Client: The site has an aspartate on one strand, a negative charge amid mostly uncharged neighbours. It belongs to a lipocalin-like domain-containing protein from Mucilaginibacter, and my starting design is a helical minibinder of 63 residues.

Target: MKKTLSIVLFSATILLAACTKKSDDPVIPSNSWSLNGTEHVVANTSRTIGPNSETAILYKDDTEGGKATVSLSFKTLPAASGSYQLVASNASLTDNQCHITLTNDNGNTAYFTGDPVAVDVLVTANNQVIVNIPEINVAVPSPGDTYKFKASLYEK

Starting design: NSDDDEENEELIRMIQRMIKRLPPYAQRMFRRMLKNVRKHGGSRKALRDLLKQMMEVYEQLNQ

Predicted structure:
């Protein structure tokens, strides 16, 4: 009888450690993103279908009170690992470019407006996408606030 | 602190050895991440977190 129950209680206490919210850590946990220092854990992923092919991967945080979605869009979803650029969300996508947008619980959407950022996209044997996005600034058009975003995104 | 410095140097060497075992695009991704970690001070926690992610990617790519 013994330490198994104690370990579970101790683990729950450790999960309250909002210390994982340190915004200056350049490496965030696998399959998560940070928005202005708040960690979001990817609960599920899905692909959106355009007229001709799948064009985006959605990463959803289903946590009550913190529900949010990251959309990573491509001209064509990657079929093989390659070098990409994350470009401003209002730019037309060419091959090997991607966009990102974030939508929160209130329906507010944030966009990337900075200079292109090099990203490497990995495609696993199971045709799943892995990407790391370094820290960037994203903006909500009204009232124009900017937020720091970084991500380690694993399709599930 | 010399204990911290030695542990960080060993972690960096381990990360560099692991990077060489990855496919080319994974190598580039983790070289960029390592460069960014070192730019931000190369903390032991960040180096350990990076190594953990490298092992996870290695497992997924080798399935």
């Amino acid at each position: 009888m013994k330490k198994t129950l104690s370990i579970v209680l101790f683990s729950a206490t450790i999960l309250l450690a909002a210390c994982t919210k340190k915004s200056d850590d350049p490496v965030i946990p696998s399959n998560s993103w940070s928005l202005n220092g708040t960690e979001h854990v990817v609960a599920n992923t899905s692909r959106t279908i355009g007229p001709n092919s799948e064009t985006a991967i959605l990463y959803k945080d289903d946590t009550e009170g913190g529900k949010a979605t990251v959309s990573l869009s491509f001209k064509t979803l990657p079929a093989a690992s390659g070098s990409y650029q994350l470009v401003a969300s209002n730019a037309s996508l060419t091959d090997n470019q991607c966009h990102i947008t974030l939508t929160n619980d209130n329906g507010n959407t944030a966009y990337f407006t900075g200079d292109p950022v090099a990203v490497d996209v990995l495609v696993t044997a199971n045709n799943q996408v892995i990407v790391n996005i370094p820290e960037i600034n994203v903006a909500v058009p009204s009232p124009g606030d900017t937020y720091k975003f970084k991500a380690s995104l694993y399709e599930k | 602190n010399s204990d911290d410095d030695e542990e960080n140097e060993e972690l960096i060497r381990m990360i560099q050895r692991m990077i060489k075992r990855l496919p080319p695009y994974a190598q580039r991704m983790f070289r960029r991440m390592l460069k960014n970690v070192r730019k931000h001070g190369g903390s032991r926690k960040a180096l350990r977190d990076l190594l953990k992610q490298m092992m996870e990617v290695y497992e997924q790519l080798n399935q």

Consultant: That aspartate is the target's D120, which faces the binder's helix 2. Helix 3 runs past the target's loop around V27 and on to its strand residues I130 and Y154. Every structure and outcome here is a prediction, with no binding measurements behind it.

Client: The first mutant is R32K+H40L, both in helix 2. R32 forms a salt bridge with target D120 and rests on A118, while H40 lies against target P26.

Consultant: It gives a large predicted loss, and the binder cannot be placed reliably. Lysine keeps the charge but may not reproduce arginine's broad pairing with a carboxylate, though H40L could equally be responsible.

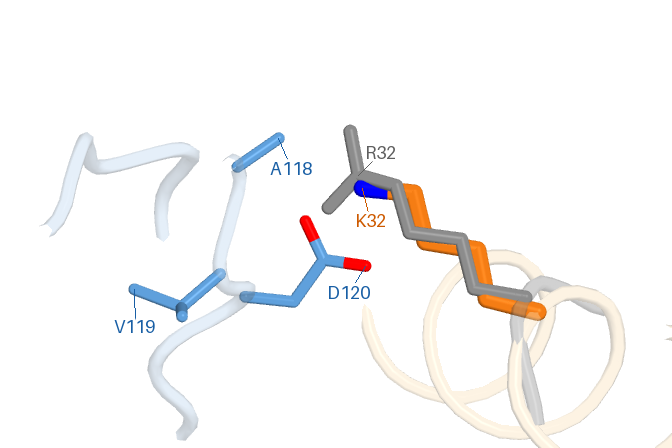
R32K near target A118 and D120, with the old side chain gray, the new one orange and target residues blue. Throughout, dashed lines are the polar contacts of just the one model drawn; the discussion ignores those that don't recur across predictions.

Client: What about M29F? This helix 2 methionine lies against target D120, L122 and N132, and has a backbone hydrogen bond with D120.

Consultant: Predicted affinity falls sharply, leaving the pose uncertain. A rigid ring probably cannot fit where a flexible methionine does.

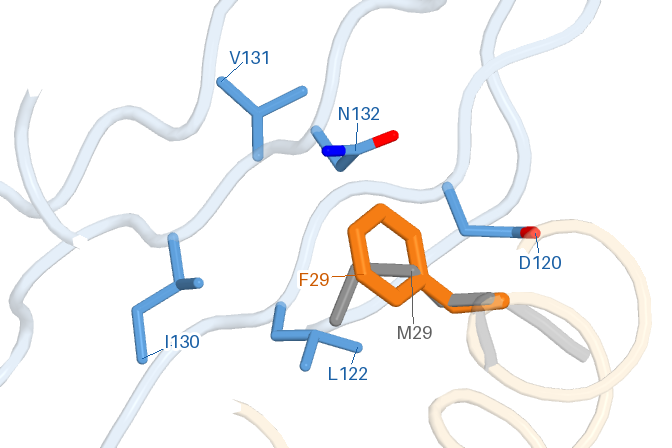
M29F laid onto the earlier design's pose, with target D120, L122 and N132.

Client: In helix 3, E56 hydrogen-bonds to target S30. How does E56L fare?

Consultant: It is predicted to diminish binding, and no dependable pose emerges. Leucine's side chain cannot hydrogen-bond, so it may leave the serine without a partner.

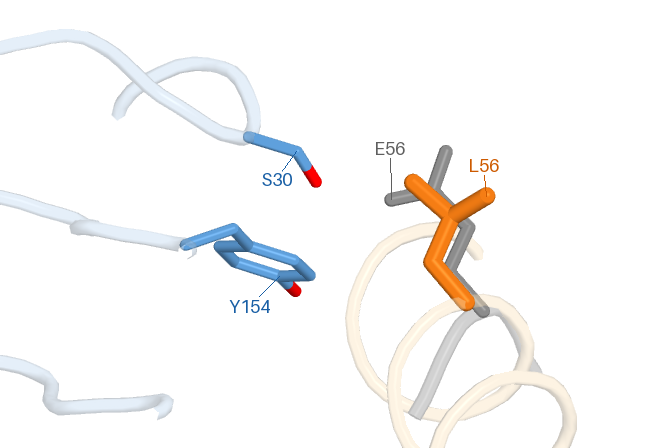
E56L laid onto the earlier design's pose, beside target S30 and Y154.

Client: Take R32A+N36L, in helix 2. R32 has its contacts with target D120 and A118, and N36 only grazes target P26.

Consultant: The predicted loss is large, and the binder's position is in doubt. Alanine cannot form the salt bridge, which is the likeliest cause, but the effect of N36L cannot be separated out.

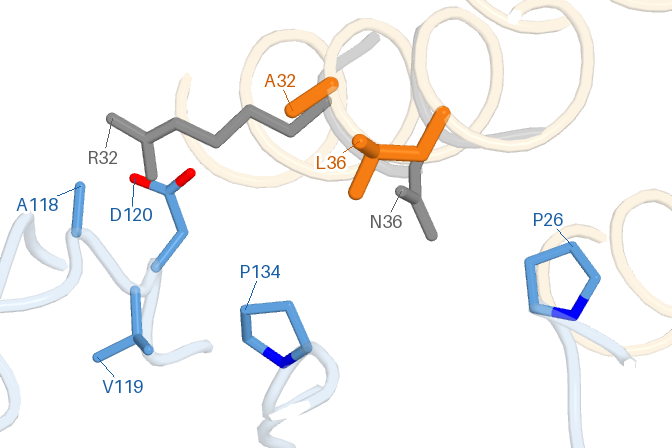
R32A+N36L laid onto the earlier design's pose, near target P26, A118 and D120.

Client: And L50T+Q60N, in helix 3? L50 just brushes target V27, and Q60 lightly touches target T124, I130 and Y154.

Consultant: Predicted affinity falls, with no trustworthy pose. Such faint contacts explain little. Both threonine and asparagine favor helices less than the residues they replace, so helix 3 may suffer.

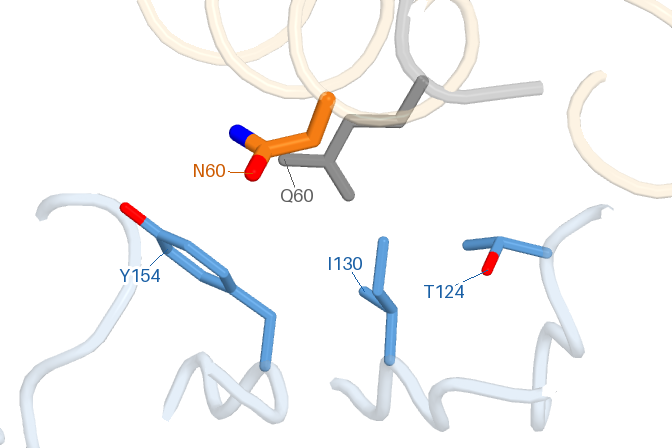
Q60N with target T124, I130 and Y154.

Client: Q53 in helix 3 hydrogen-bonds to target S152 and the backbone of target I28. What does Q53F do?

Consultant: It brings a predicted gain and becomes the best design so far. The ring settles against target S30, I130 and S152. The pose shifts, bringing binder D49 against target P29 and away from the like charge of target D25, although binder K45 loses its salt bridge to that aspartate. Covering this partly hydrophobic surface seems worth more than the glutamine's hydrogen bonds.

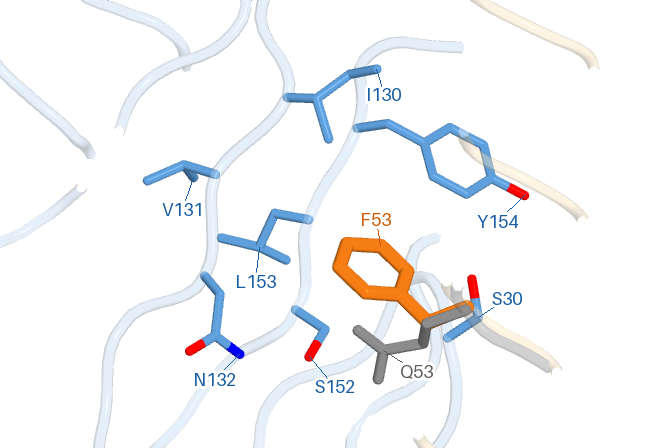
Q53F with the old binder laid onto the new pose, among target S30, I130, S152 and Y154.

Client: With F53 in place, E56 hydrogen-bonds to target S30 and Y154. What about E56L on this background?

Consultant: Predicted affinity drops steeply, and the pose is unresolved. The same lone swap on a second background suggests that these target hydroxyls need a polar partner.

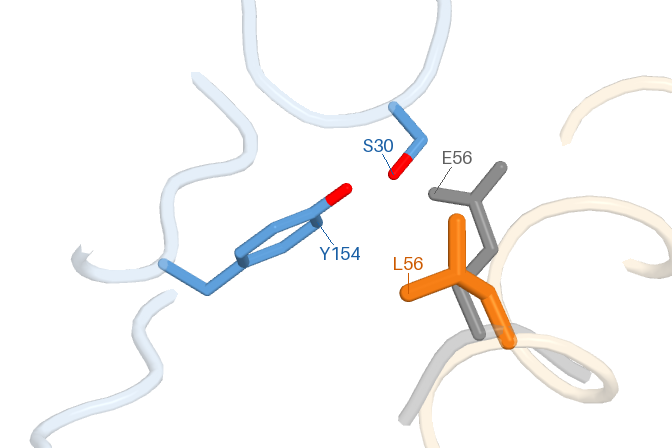
E56L laid onto the earlier design's pose, next to target S30 and Y154.

Client: Consider S43L+Q60S. S43, in the loop before helix 3, hydrogen-bonds to target D25, and Q60 leans on target Y154.

Consultant: Together they are predicted to diminish binding greatly, with no credible placement. Leucine forfeits the hydrogen bond, and serine may be too short to cover the tyrosine. Either could account for it.

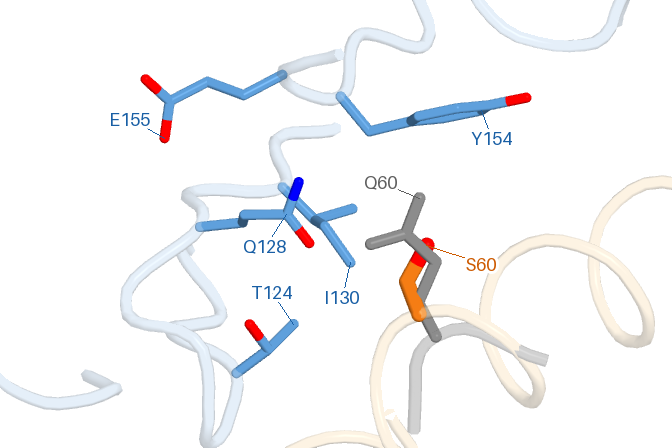
Q60S with target T124, I130 and Y154.

Client: How about E7M+M55Y? E7 in helix 1 has no lasting target contact, while M55 in helix 3 touches target L9.

Consultant: Predicted affinity is about the same, so neither swap is kept. M7 stays clear of the target, and Y55 skims target T20, K21 and K22. In the shifted pose, binder K52 gains target V27 while binder V37, H40 and D49 lose contacts with that loop, perhaps an even trade.

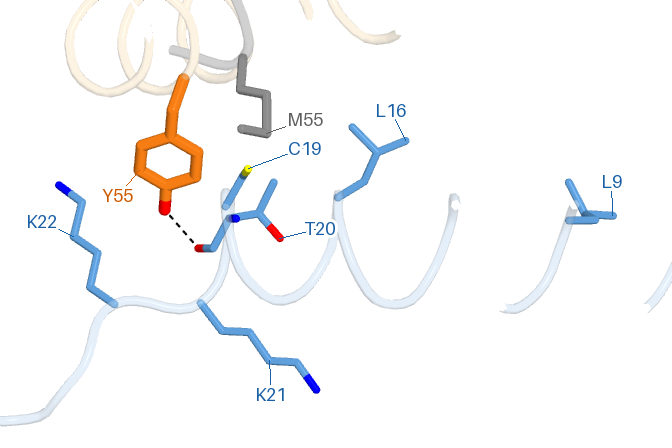
M55Y with target L9, T20, K21 and K22.

Client: The binder's Y25, in helix 2, now rests on target S81. What happens with Y25M?

Consultant: It is predicted to boost binding, making this the best design so far. The methionine keeps target S81 and also reaches G82, D120 and L122. The bulky ring may have been an awkward fit at this edge of the site.

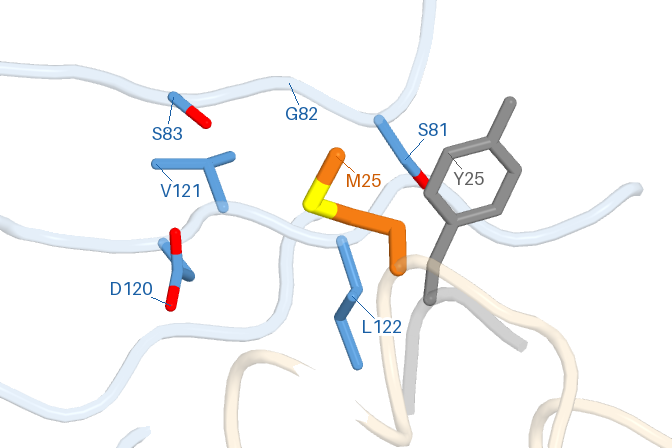
Y25M with target S81, G82, D120 and L122.

Client: One turn along, M29 still lies against target D120, L122 and N132. What about M29N?

Consultant: That is a large predicted loss, without a reliable pose. Asparagine is shorter and polar, and probably covers L122 poorly. Taken with M29F, it suggests a need for a side chain both hydrophobic and flexible.

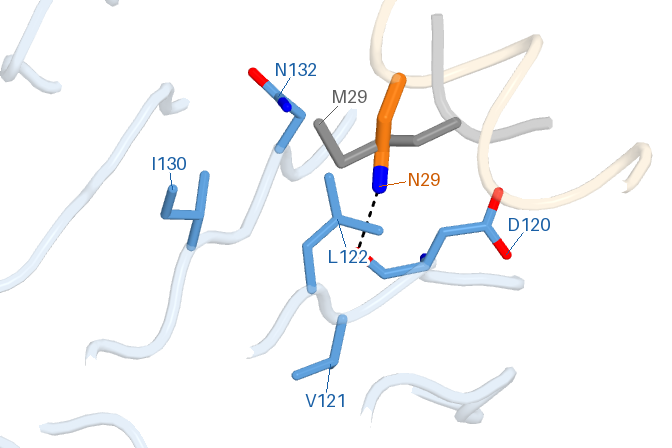
M29N with target D120, L122 and N132.

Client: Try M25D+R48K. Binder M25 touches target S81, G82, D120 and L122, while R48 in helix 3 has no consistent partner.

Consultant: Predicted affinity rises, and both swaps enter the best design so far. Binder D25 touches only target S81, and K48 grazes target L15. The pose shifts so that binder M33 and V37 meet target I28, and binder K45 meets V27. Meanwhile, binder F53 leaves target S30 and I130, and binder E56 loses its bond to S30.

The new loop contacts may supply the gain, but neither swap can be credited alone. Methionine's wider reach is evidently dispensable, so shedding the ring may be what mattered earlier.

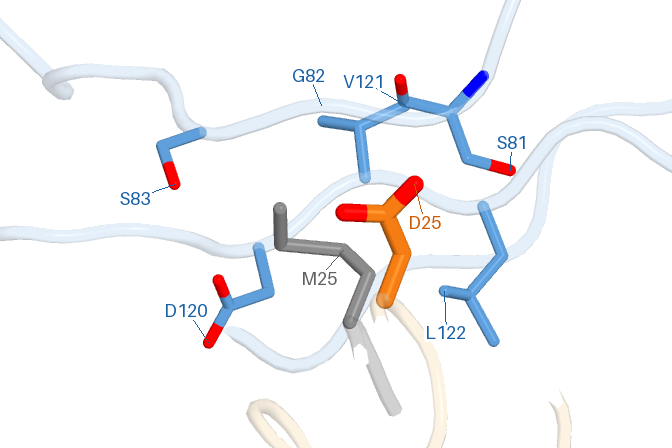
M25D with target S81, G82, D120 and L122.

Client: R28 in helix 2 hydrogen-bonds to target S83 and lies against D120, forming a salt bridge. What does R28F do?

Consultant: Predicted affinity falls a long way. The ring still touches target D120 but makes neither polar interaction, so it probably covers a charge without compensating it. Binder E56 regains target S30, but the contacts of binder M33, V37 and K45 with the target loop disappear.

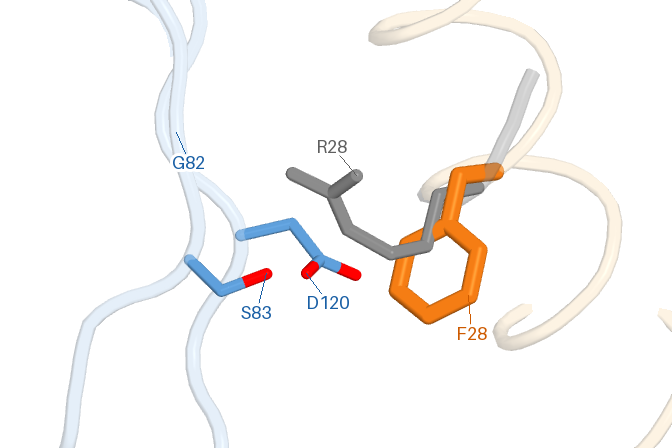
R28F with target G82, S83 and D120.

Client: F53 now sits against target S152 and Y154. How does F53L compare?

Consultant: It produces a large predicted loss. Leucine touches target S30 and Y154 but gives up S152. The pose moves, restoring binder K45's salt bridge with target D25, among other contacts, while binder M33 and V37 lose target I28. Hydrophobicity alone seems insufficient here, and the broad, flat ring probably matters.

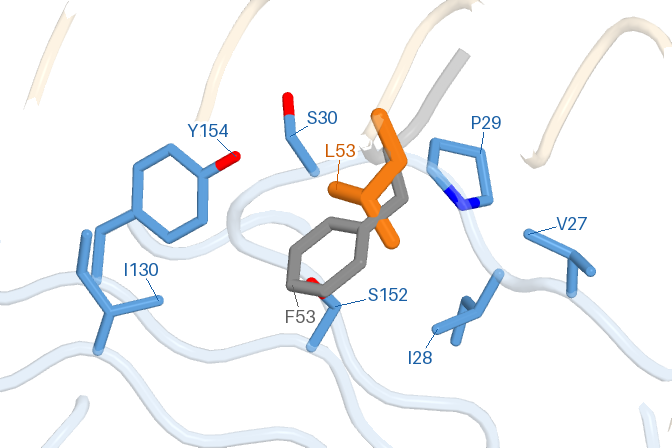
F53L with target S30, I130, S152 and Y154.

Client: E56 currently lies along target Y154 and hydrogen-bonds to it. And E56D?

Consultant: Predicted binding is essentially unchanged, and the glutamate stays. Aspartate still touches target Y154 but hydrogen-bonds to S30 instead. Binder F53 regains target S30 and I130, while binder M33 loses target I28 and binder D49 rearranges along the loop. Unlike leucine, either acid can partner a hydroxyl, which may explain the tolerance.

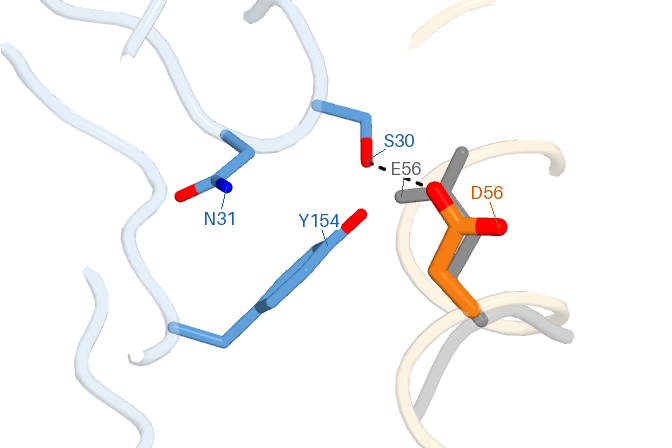
E56D with target S30, N31 and Y154.

Client: K52 in helix 3 rests against target S30. What about K52R?

Consultant: There is no clear predicted change, so the lysine remains. Arginine hydrogen-bonds to target S30, and binder D49 gains a bond to the backbone of target I28. Such bonds may do little more than replace those made with water.

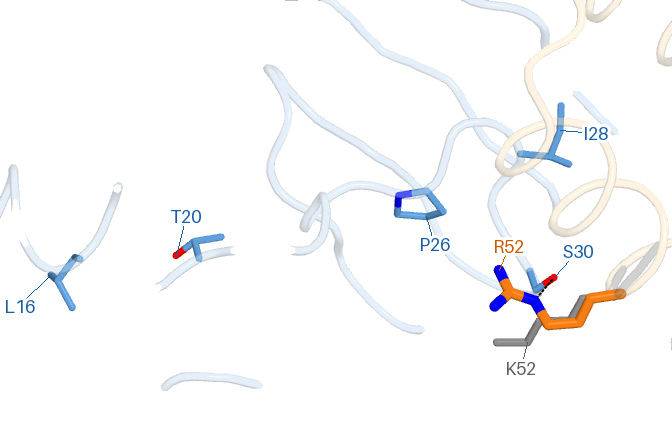
K52R with target I28 and S30.

Client: Q60, near the end of helix 3, touches target I130 and Y154. How does Q60L do?

Consultant: Predicted affinity holds level, and the swap is not adopted. Leucine touches the same residues. The pose shifts, with binder M33 and V37 moving from target I28 to V27. The glutamine's bulk may matter more than its amide, which would fit the losses in the pairs containing Q60N and Q60S.

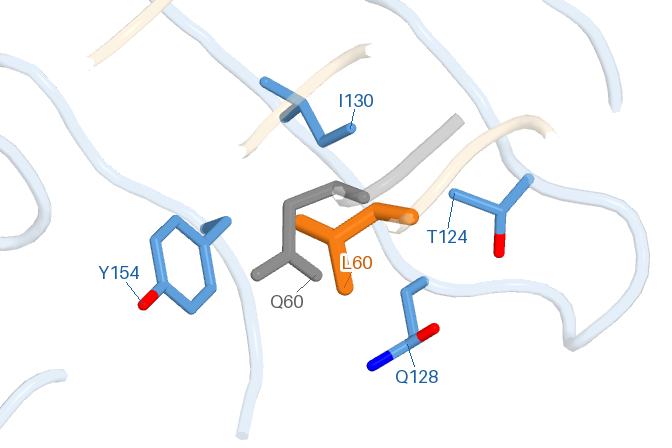
Q60L with target I130 and Y154.

Client: What of R44T+K52R, in helix 3? R44 has no persistent target contact, and K52 lies against target S30.

Consultant: The predicted result is much the same, and neither is carried forward. T44 stays out of contact, R52 only brushes target S30, and binder D49 again bonds to the backbone of target I28. Both positions seem to tolerate these swaps.

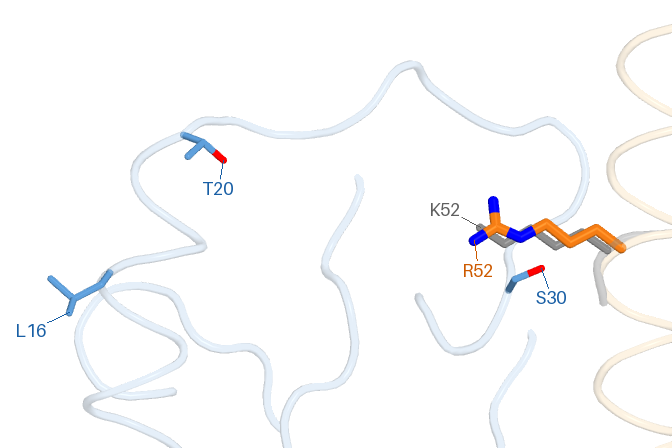
K52R with target L16, T20 and S30.

Client: Which design comes out best overall?

Consultant: The one carrying Y25D+R48K+Q53F, with position 25 reached by way of methionine. It shows a large predicted gain over the start, and its modelled interface is confident.

Its sequence is: NSDDDEENEELIRMIQRMIKRLPPDAQRMFRRMLKNVRKHGGSRKALKDLLKFMMEVYEQLNQ

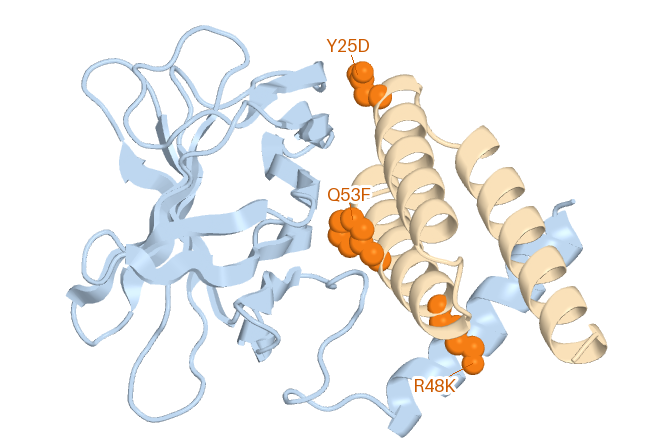
The whole final complex, with the target pale blue, the binder pale orange and side chains that differ from the start as orange spheres.

Client: So what does this target want from a binder?

Consultant: On helix 2, the predictions favor arginines at 28 and 32 to pair with target D120, and a flexible methionine at 29 against D120 and L122. The evidence for R32 is less direct, since it changes only in pairs. At binder position 25, methionine is preferred to tyrosine, and aspartate does better still when accompanied by K48.

On helix 3, they favor phenylalanine at 53 against target S152 and Y154, an acid at 56 to hydrogen-bond with Y154 or S30, and glutamine or leucine at 60 over I130 and Y154. Binder M33, V37, K45 and D49 line the target loop around V27 and I28, though these contacts vary with the pose.

The predictions argue against phenylalanine at binder position 28, phenylalanine or asparagine at 29, and leucine at 53 or 56. More tentatively, they discourage replacing R32 or shortening Q60.